Tuning an antibody against a thioredoxin domain-containing protein

The surface this antibody covers on its target, a thioredoxin domain-containing protein, is built largely from loops. They present a tryptophan, an arginine and a stretch of accessible backbone, while neighboring helices add hydrophobic side chains and a histidine.

Target: MKKMTLLSANWCGPCGVIKENIVRNEYEVEVIDIDKDHQAAREFGIRGIPTLVVFDNDRPELITGTHNILNKMKEVSNAKTA

Starting antibody Fv: VH: EVQLVESGGGLVQPGRSLRLSCAASGFTLDDSAIHWARQVPGKGLEWVSGIDLRIDNIEYADSVKGRFAMSRDNAKNSLYLEMNSLRTEDTALYYCAKGPGGKIYDETYAMDVWGQGTTVTVSS VL: DIQMTQSPSSLSASVGDRVTITCRASQSVYNLLSWYQQKPGKAPKLLINSANKLQSGVPPWFSGSGSGTDFTLTISSLQPEDFATYYCQQNFIGPATFGQGTKVEIK

Here is the predicted structure of the unmutated complex.
């Protein structure tokens, strides 16, 4: 079962687009604010946001780019309901 | 201080190859997305390709996919556009341009620093 | 590919005029849209990213608005240095397509 975490910040416009998409579609995605949780950014080795982290049995996959993130969330969420 | 300088343009025959260079200064190639755009004189802008090594991403416009390839030389802080199987419709002024550095990936398609351009003419 | 259509293709205006340029995307690009200014013989200059965020050094009489498919660049009081061609560019998905341009000429 894949777990999704979005790394984001309030000053990040594209992050807002993704957060609205999560709410509208009721996706199961943890949202982390990198300004409030600096250690999360270092732990995943990210150099920017938005970044979606998808875990599949402890191996993280990093997805960047709003289009790619929207598609990945849809892909993972549809697999849960199929 | 941040600068991009294109070179390598010229006159070539259709079906031939040409390599354009984009020399960067004031930043390292690994910190930003870099793009190629082109413009036929008196016409509009066309995005050609982009590379963002922060996320291992290289993309091409459909019109050049399979014919053009981006590469880099970190020692020279330079990017290259290898243009193969050139066509007359590839004739244009070619710019390299830098996306904004920083933490917002999607803004890297925006191009805040541009070179002066190098002209490619594909003609018999 | 996402098609970007600008309107008008050209316009004539006087110094001090309010100028609006529209850009329409063939599908939603959310707020991921940039505006550029280009003067003859020069490279384009980024004015606005994310639909409405002015870049450093851009005069305050430029503004951007819109989301989804419909976007507007506004020049609230046209200055002599603002006669140029303007391009929109979607930043949502590669290829990051440009509009065909809008030429703003002196009347």
């Amino acid at each position: 079962m894949k777990k999704m975490t979005l790394l984001s910040a309030n000053w990040c416009g594209p992050c807002g687009v993704i957060k609205e998409n999560i709410v509208r579609n009721e996706y199961e995605v943890e949202v982390i604010d990198i300004d409030k949780d600096h250690q999360a950014a270092r732990e995943f080795g990210i150099r920017g946001i938005p970044t979606l982290v998808v875990f599949d049995n402890d191996r993280p996959e990093l997805i960047t780019g709003t289009h790619n993130i929207l598609n990945k969330m849809k892909e993972v969420s549809n697999a849960k309901t199929a | 201080e941040v600068q991009l300088v294109e070179s390598g343009g010229g006159l070539v025959q259709p079906g031939r190859s040409l390599r354009l260079s984009c020399a960067a200064s004031g930043f390292t190639l690994d910190d930003s997305a870099i793009h190629w755009a082109r413009q036929v004189p008196g016409k509009g802008l066309e995005w050609v390709s982009g590379i963002d090594l922060r996320i291992d991403n290289i993309e091409y416009a459909d019109s050049v996919k399979g014919r053009f390839a981006m590469s880099r030389d970190n020692a020279k802080n330079s990017l290259y556009l290898e243009m193969n199987s050139l066509r007359t419709e590839d004739t244009a002024l070619y710019y390299c341009a830098k996306g904004p550095g920083g933490k917002i990936y999607d803004e890297t398609y925006a191009m805040d620093v541009w070179g002066q351009g190098t002209t490619v003419t594909v003609s018999s | 590919d996402i098609q970007m259509t600008q309107s008008p293709s050209s316009l004539s205006a006087s110094v001090g005029d309010r100028v609006t340029i529209t850009c329409r995307a063939s599908q939603s690009v959310y707020n991921l849209l940039s505006w550029y200014q280009q003067k003859p013989g020069k490279a384009p200059k980024l004015l606005i990213n994310s639909a409405n965020k002015l870049q450093s050094g851009v005069p305050p009489w430029f503004s951007g608005s819109g989301s989804g498919t419909d976007f507007t660049l506004t020049i609230s009081s046209l200055q002599p240095e603002d006669f140029a061609t303007y391009y929109c560019q979607q930043n949502f998905i590669g290829p990051a397509t440009f509009g065909q341009g809008t030429k703003v000429e002196i009347k």

All structures and outcomes here are computed, and none has been confirmed by experiment. Residues are numbered sequentially along each chain, without an antibody numbering scheme. Each design is made from, and compared with, the best so far, called the parent.

1. Light-chain I93T changes an isoleucine that rests against target H67. Predicted engagement stays about the same, and the parent is kept. Threonine also rests against H67, suggesting that a smaller, polar side chain can fill this role, though some heavy-chain contacts shift.

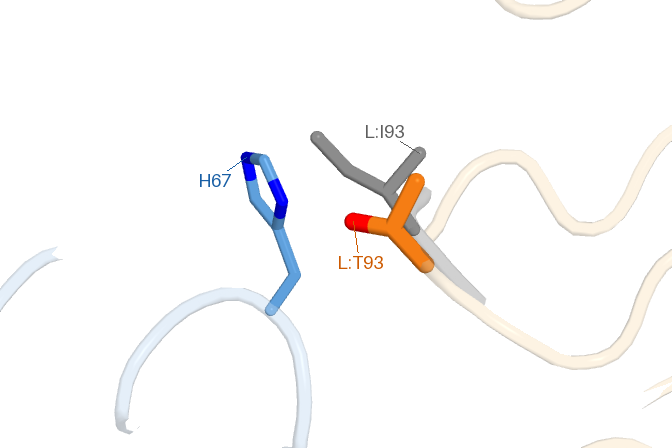
Light-chain I93T beside target H67, with the old side chain gray, the new one orange and the target blue. Each close-up shows one of several predicted models, with close polar atoms joined by dashes; some don't hold up in repeat predictions, and the text doesn't count them.

2. Light-chain Y30M replaces a tyrosine lying on target V17 and L70. The computed verdict is impaired binding. No reliable pose emerges; perhaps flexible methionine covers this hydrophobic patch less well than a flat ring.

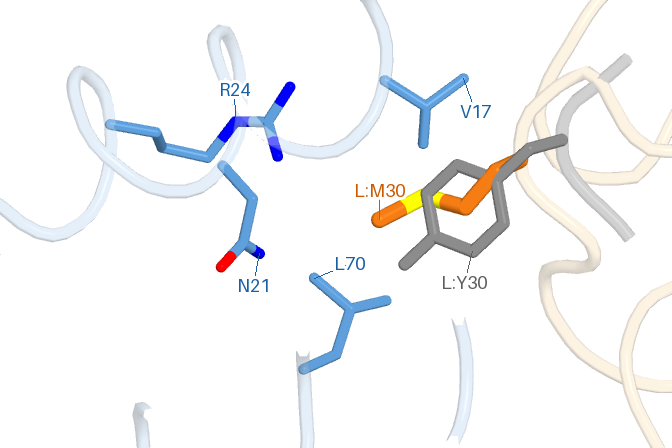
Light-chain Y30M with target V17, N21, R24 and L70.

3. Heavy-chain R54W, at an arginine that grazes target R47, leaves predicted binding about as is, and the parent stays. Tryptophan settles against target R47 and T64, but heavy-chain I55 loses T64 and heavy-chain Y105 loses R47. The gains and losses may cancel.

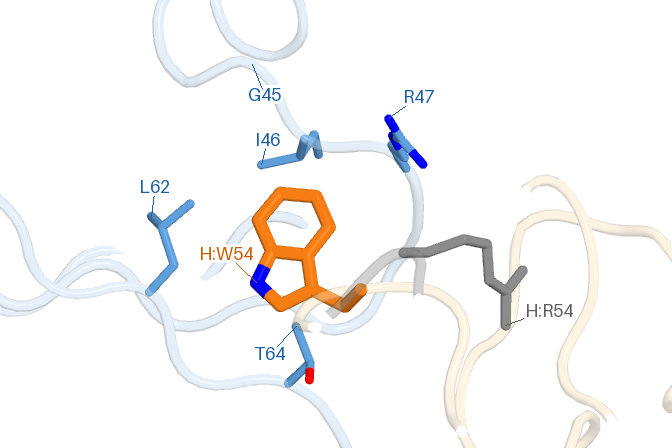
Heavy-chain R54W with target R47, L62 and T64.

4. Light-chain N31L + L32H changes an asparagine brushing target G13 and V17 and a leucine pressed against target P14 and T66. Binding drops, per the model, and the pose is uncertain. Polar histidine may suit the proline poorly, though either mutation could be responsible.

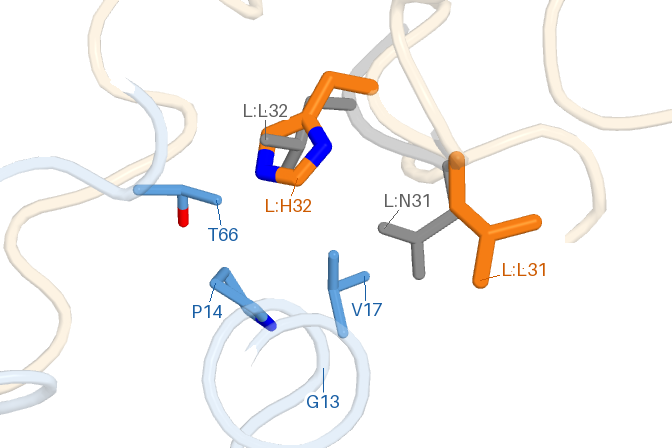
Light-chain N31L + L32H with target G13, P14, V17 and T66.

5. Heavy-chain Y105N + D106H alters the middle of CDR-H3, the third heavy-chain binding loop. The tyrosine hydrogen-bonds to the backbone of target R47, G48 and I49 and touches T64; the aspartate hydrogen-bonds to target T66 and touches P14 and G65. The pair likely disfavors complex formation. No dependable pose results, plausibly because two anchors change at once.

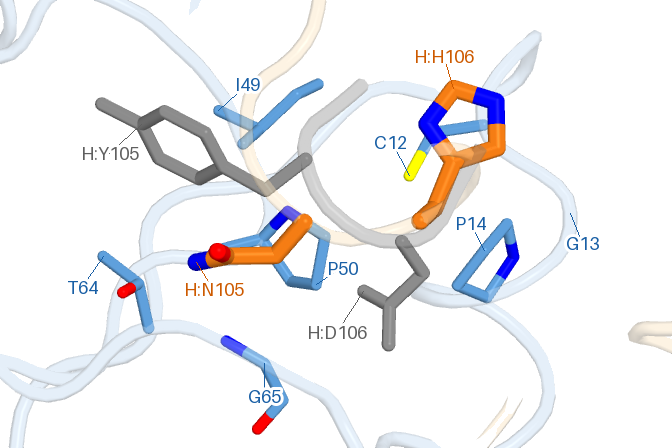
Heavy-chain Y105N + D106H laid onto the parent's pose, with target P14, I49, T64 and G65.

6. Heavy-chain R54E + light-chain F92H replaces the arginine near target R47 and a phenylalanine covering target T66, H67 and L70. Binding is predicted to be poorer, with no clear placement. Glutamate could in principle attract R47, so suspicion falls on losing the hydrophobic ring, but that change is not isolated.

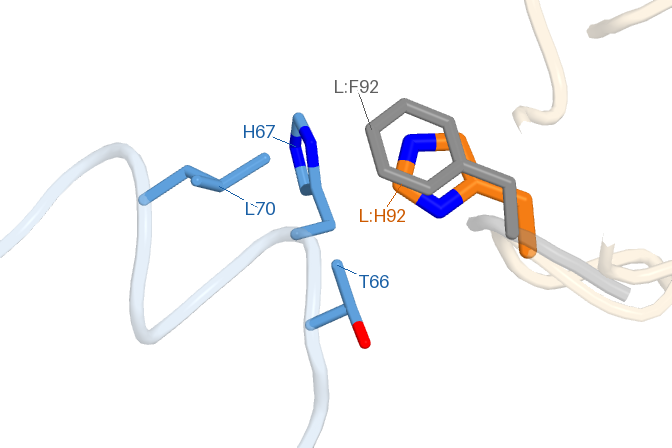
Light-chain F92H with target T66, H67 and L70.

7. Heavy-chain D106Q + light-chain L32N changes two residues that both touch target P14 and T66. Modelled engagement remains about level, so the parent stays. The antibody adopts a different pose, with glutamine against target W11 and asparagine hydrogen-bonded to that residue's backbone. The tie therefore says little about whether the original pose tolerates them.

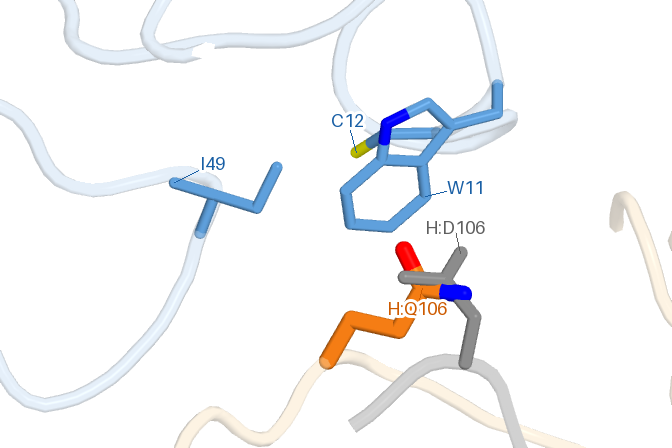
Heavy-chain D106Q with target W11, C12 and I49, the parent laid onto the new pose.

8. Heavy-chain G101E adds an acidic side chain at a CDR-H3 glycine with no stable target contact. The predicted verdict is a large improvement, and this becomes the parent. Glutamate makes no lasting contact either, while heavy-chain R54 takes over from heavy-chain Y105 against target R47. The contacts do not explain the gain; replacing flexible glycine may steady the loop.

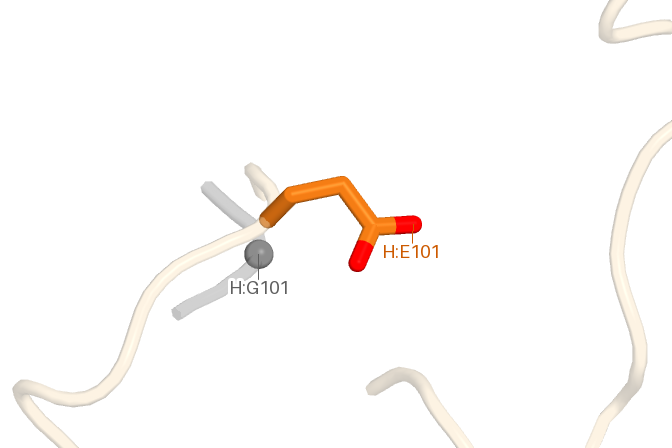
Heavy-chain G101E, with no target residue close enough to draw.

9. Light-chain I93E, at the isoleucine against target H67, greatly weakens predicted binding. Glutamate keeps that contact and adds a hydrogen bond to H67, so the contacts alone do not account for the loss. One possibility is the cost of partly removing a charge from water.

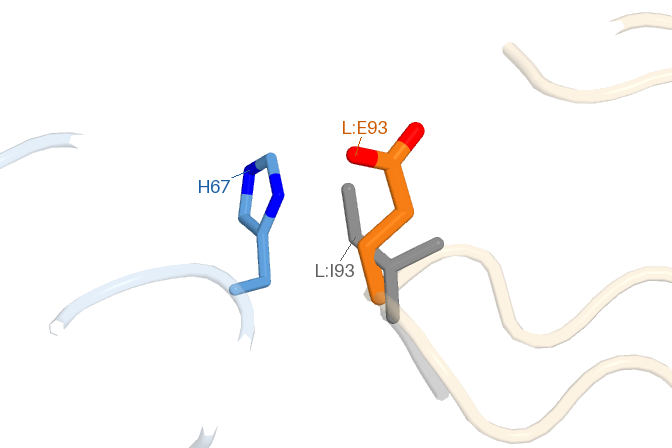
Light-chain I93E with target H67.

10. Heavy-chain Y105R + light-chain Y30D swaps two tyrosines for charged residues, the first on target G48, I49 and T64, the second on target V17. Modelled binding falls sharply, without a trustworthy pose. These uncharged patches probably prefer aromatic rings, although the two effects cannot be separated.

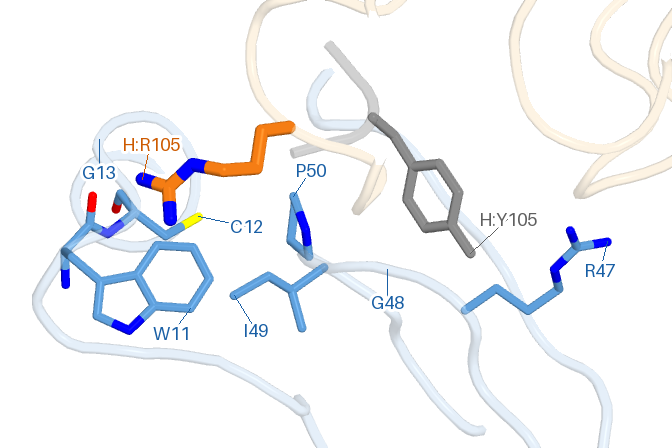
Heavy-chain Y105R laid onto the parent's pose, with target W11, R47, G48 and I49.

11. Heavy-chain K103F + light-chain I93G replaces a lysine that touches target W11 and pairs backbone to backbone with I49, and removes the side chain on target H67. The combination is predicted to favor complex formation and becomes the parent. Phenylalanine keeps the backbone bond and contacts target W11, I34, R47, G48 and I49, while glycine hardly reaches H67. A ring filling this largely hydrophobic site is a plausible explanation, but neither mutation is tested alone.

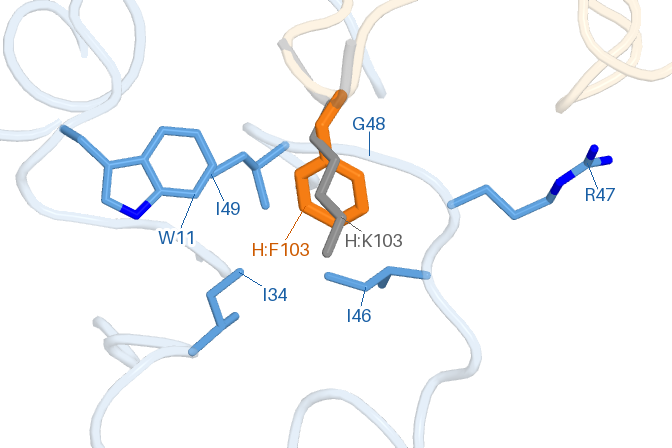
Heavy-chain K103F with target W11, I34, R47, G48 and I49.

12. Heavy-chain R54W + D106F replaces the arginine now against target R47 and the aspartate bonded to target T66. Binding is expected to be far poorer, and no convincing pose appears. R54W was roughly neutral in an earlier parent, which hints that the trouble is phenylalanine, whose bulky side chain cannot make aspartate's hydrogen bonds.

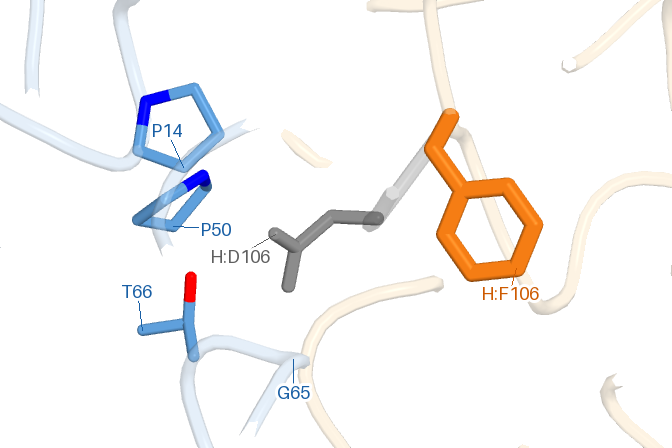
Heavy-chain D106F laid onto the parent's pose, with target P14, P50, G65 and T66.

13. Heavy-chain N57D changes an asparagine that skims target N68. Binding holds about steady, per the model, and the mutation is left behind. Aspartate also just skims N68, so this position seems too peripheral for the added charge to matter.

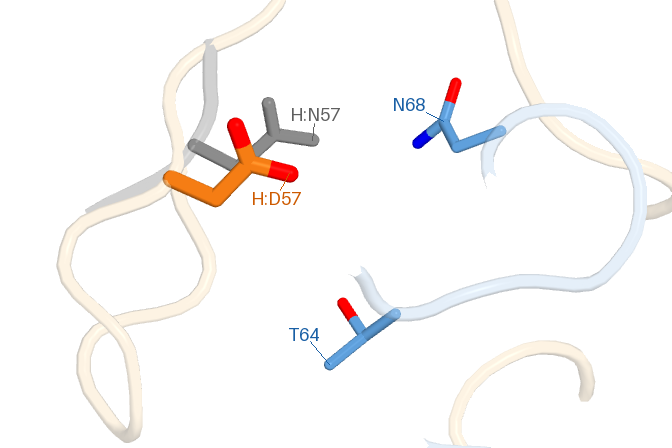
Heavy-chain N57D with target T64 and N68.

14. Heavy-chain I104N + light-chain G93I replaces an isoleucine nestled against target W11, C12 and P14, and restores isoleucine at the glycine near target H67. The pair is predicted to strongly disfavor complex formation, and the pose is unresolved. Earlier parents accommodated light-chain I93, so polar asparagine on a hydrophobic patch is the likelier cause.

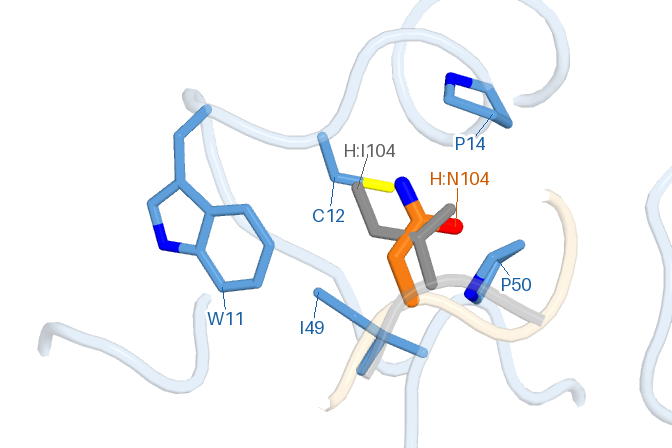
Heavy-chain I104N with target W11, C12, P14 and I49.

15. Heavy-chain I104V + light-chain G94T trims the same isoleucine and enlarges another glycine at the edge of target H67. Binding is predicted to be comparable, and the parent stays. Valine keeps target W11, C12 and P14, threonine only brushes H67, and heavy-chain Y109 gains a hydrogen bond to target T64. Hydrophobic character seems to matter more than exact size at heavy-chain 104.

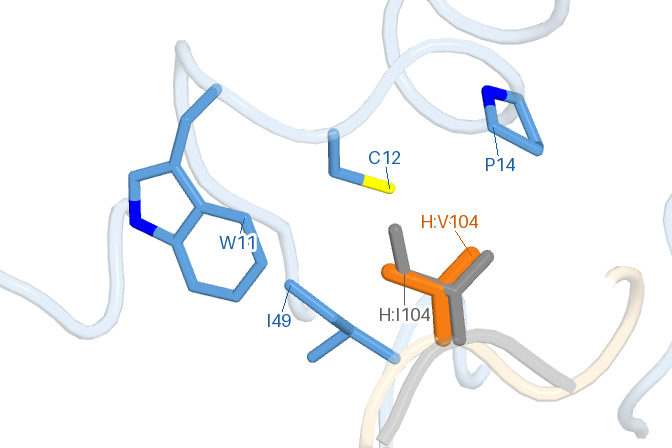
Heavy-chain I104V with target W11, C12, P14 and I49.

16. Heavy-chain D106V changes only the aspartate that sits on target P14 and G65 and hydrogen-bonds to both the backbone and side chain of T66. Predicted engagement wanes steeply, leaving no reliable pose. Valine's side chain cannot accept hydrogen bonds, which supports the idea that those bonds anchor the loop.

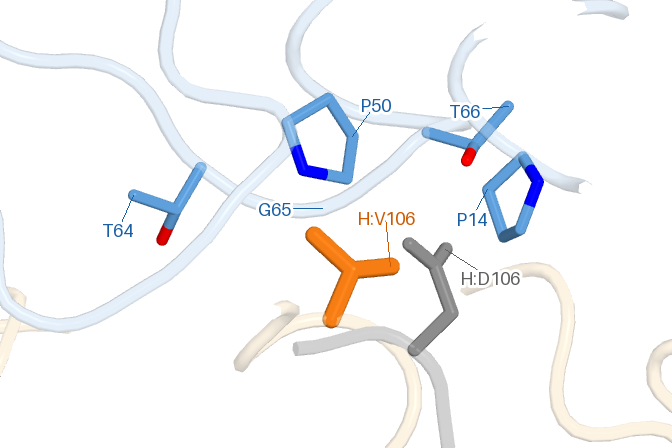
Heavy-chain D106V laid onto the parent's pose, with target P14, G65 and T66.

17. Heavy-chain D106N + light-chain F92R neutralizes that aspartate and replaces the phenylalanine on target T66 and L70. The computed verdict is severe impairment, with no settled placement. Asparagine may accept hydrogen bonds less strongly, arginine may suit the leucine poorly, or both.

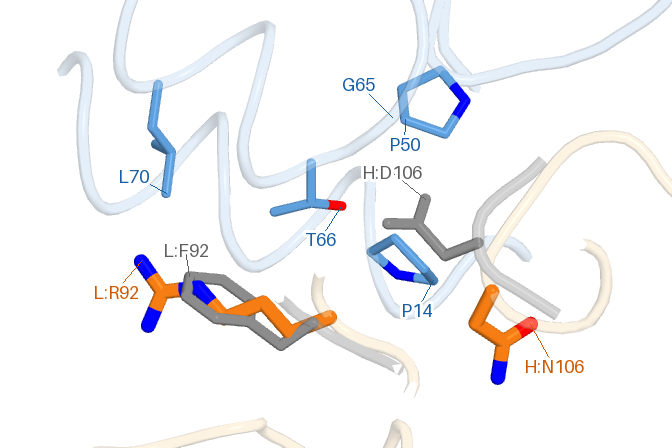
Heavy-chain D106N + light-chain F92R laid onto the parent's pose, with target P14, G65, T66 and L70.

18. Light-chain N52H + G93S changes an asparagine with no consistent target contact and the glycine that grazes target H67. The pair strengthens predicted binding and becomes the parent. Serine lies against H67 and hydrogen-bonds to it, while the new histidine finds no steady partner. Light-chain Y30 regains target L70, though heavy-chain I55 loses target T64 and heavy-chain Y105 loses its bond to target G48. An uncharged hydrogen bond to H67 may help, but serine's share is not isolated.

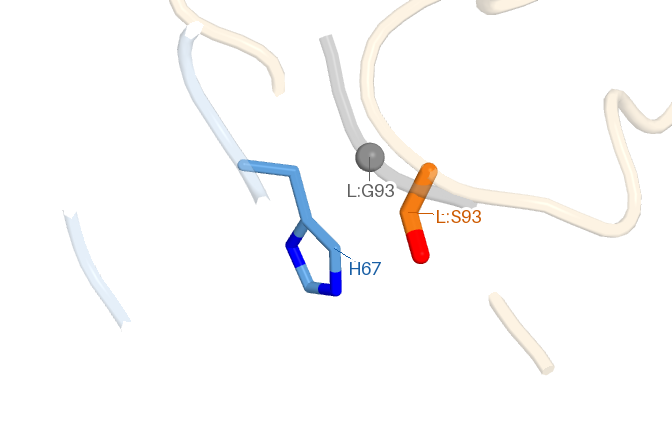
Light-chain G93S with target H67.

Design 18 is the best overall, predicted to bind far better than the start. It carries heavy-chain G101E + K103F and light-chain N52H + I93S.

Final sequence: VH: EVQLVESGGGLVQPGRSLRLSCAASGFTLDDSAIHWARQVPGKGLEWVSGIDLRIDNIEYADSVKGRFAMSRDNAKNSLYLEMNSLRTEDTALYYCAKGPEGFIYDETYAMDVWGQGTTVTVSS VL: DIQMTQSPSSLSASVGDRVTITCRASQSVYNLLSWYQQKPGKAPKLLINSAHKLQSGVPPWFSGSGSGTDFTLTISSLQPEDFATYYCQQNFSGPATFGQGTKVEIK

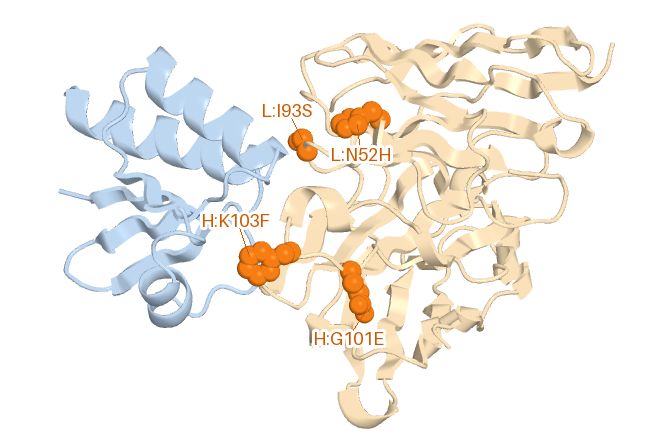
The final complex, with the target pale blue, the antibody pale orange and side chains that differ from the start as orange spheres.

The predictions favor an interface carried by heavy-chain residues 103 to 106. In the best design, phenylalanine at 103 lies among target W11, I34 and I49. Position 104 suits a branched hydrophobic residue, isoleucine or valine, against target W11, C12 and P14. Tyrosine at 105 covers target G48 and T64 and, like 103, pairs with the backbone of target I49. Aspartate at 106 supplies the hydrogen bonds to target T66. Nearby, glutamate is strongly favored over glycine at heavy-chain 101, despite having no steady contact.

Around this core, the predictions favor keeping light-chain Y30 and F92 over target V17 and L70, and the best design meets target H67 with a small, neutral serine at light-chain 93. Heavy-chain D31 forms a salt bridge with target R47, though its importance is untested. The predictions argue against glutamate at light-chain 93, hydrophobic replacements for heavy-chain D106 and, on the evidence of paired mutations, polar or charged substitutes for the aromatic contacts or heavy-chain I104.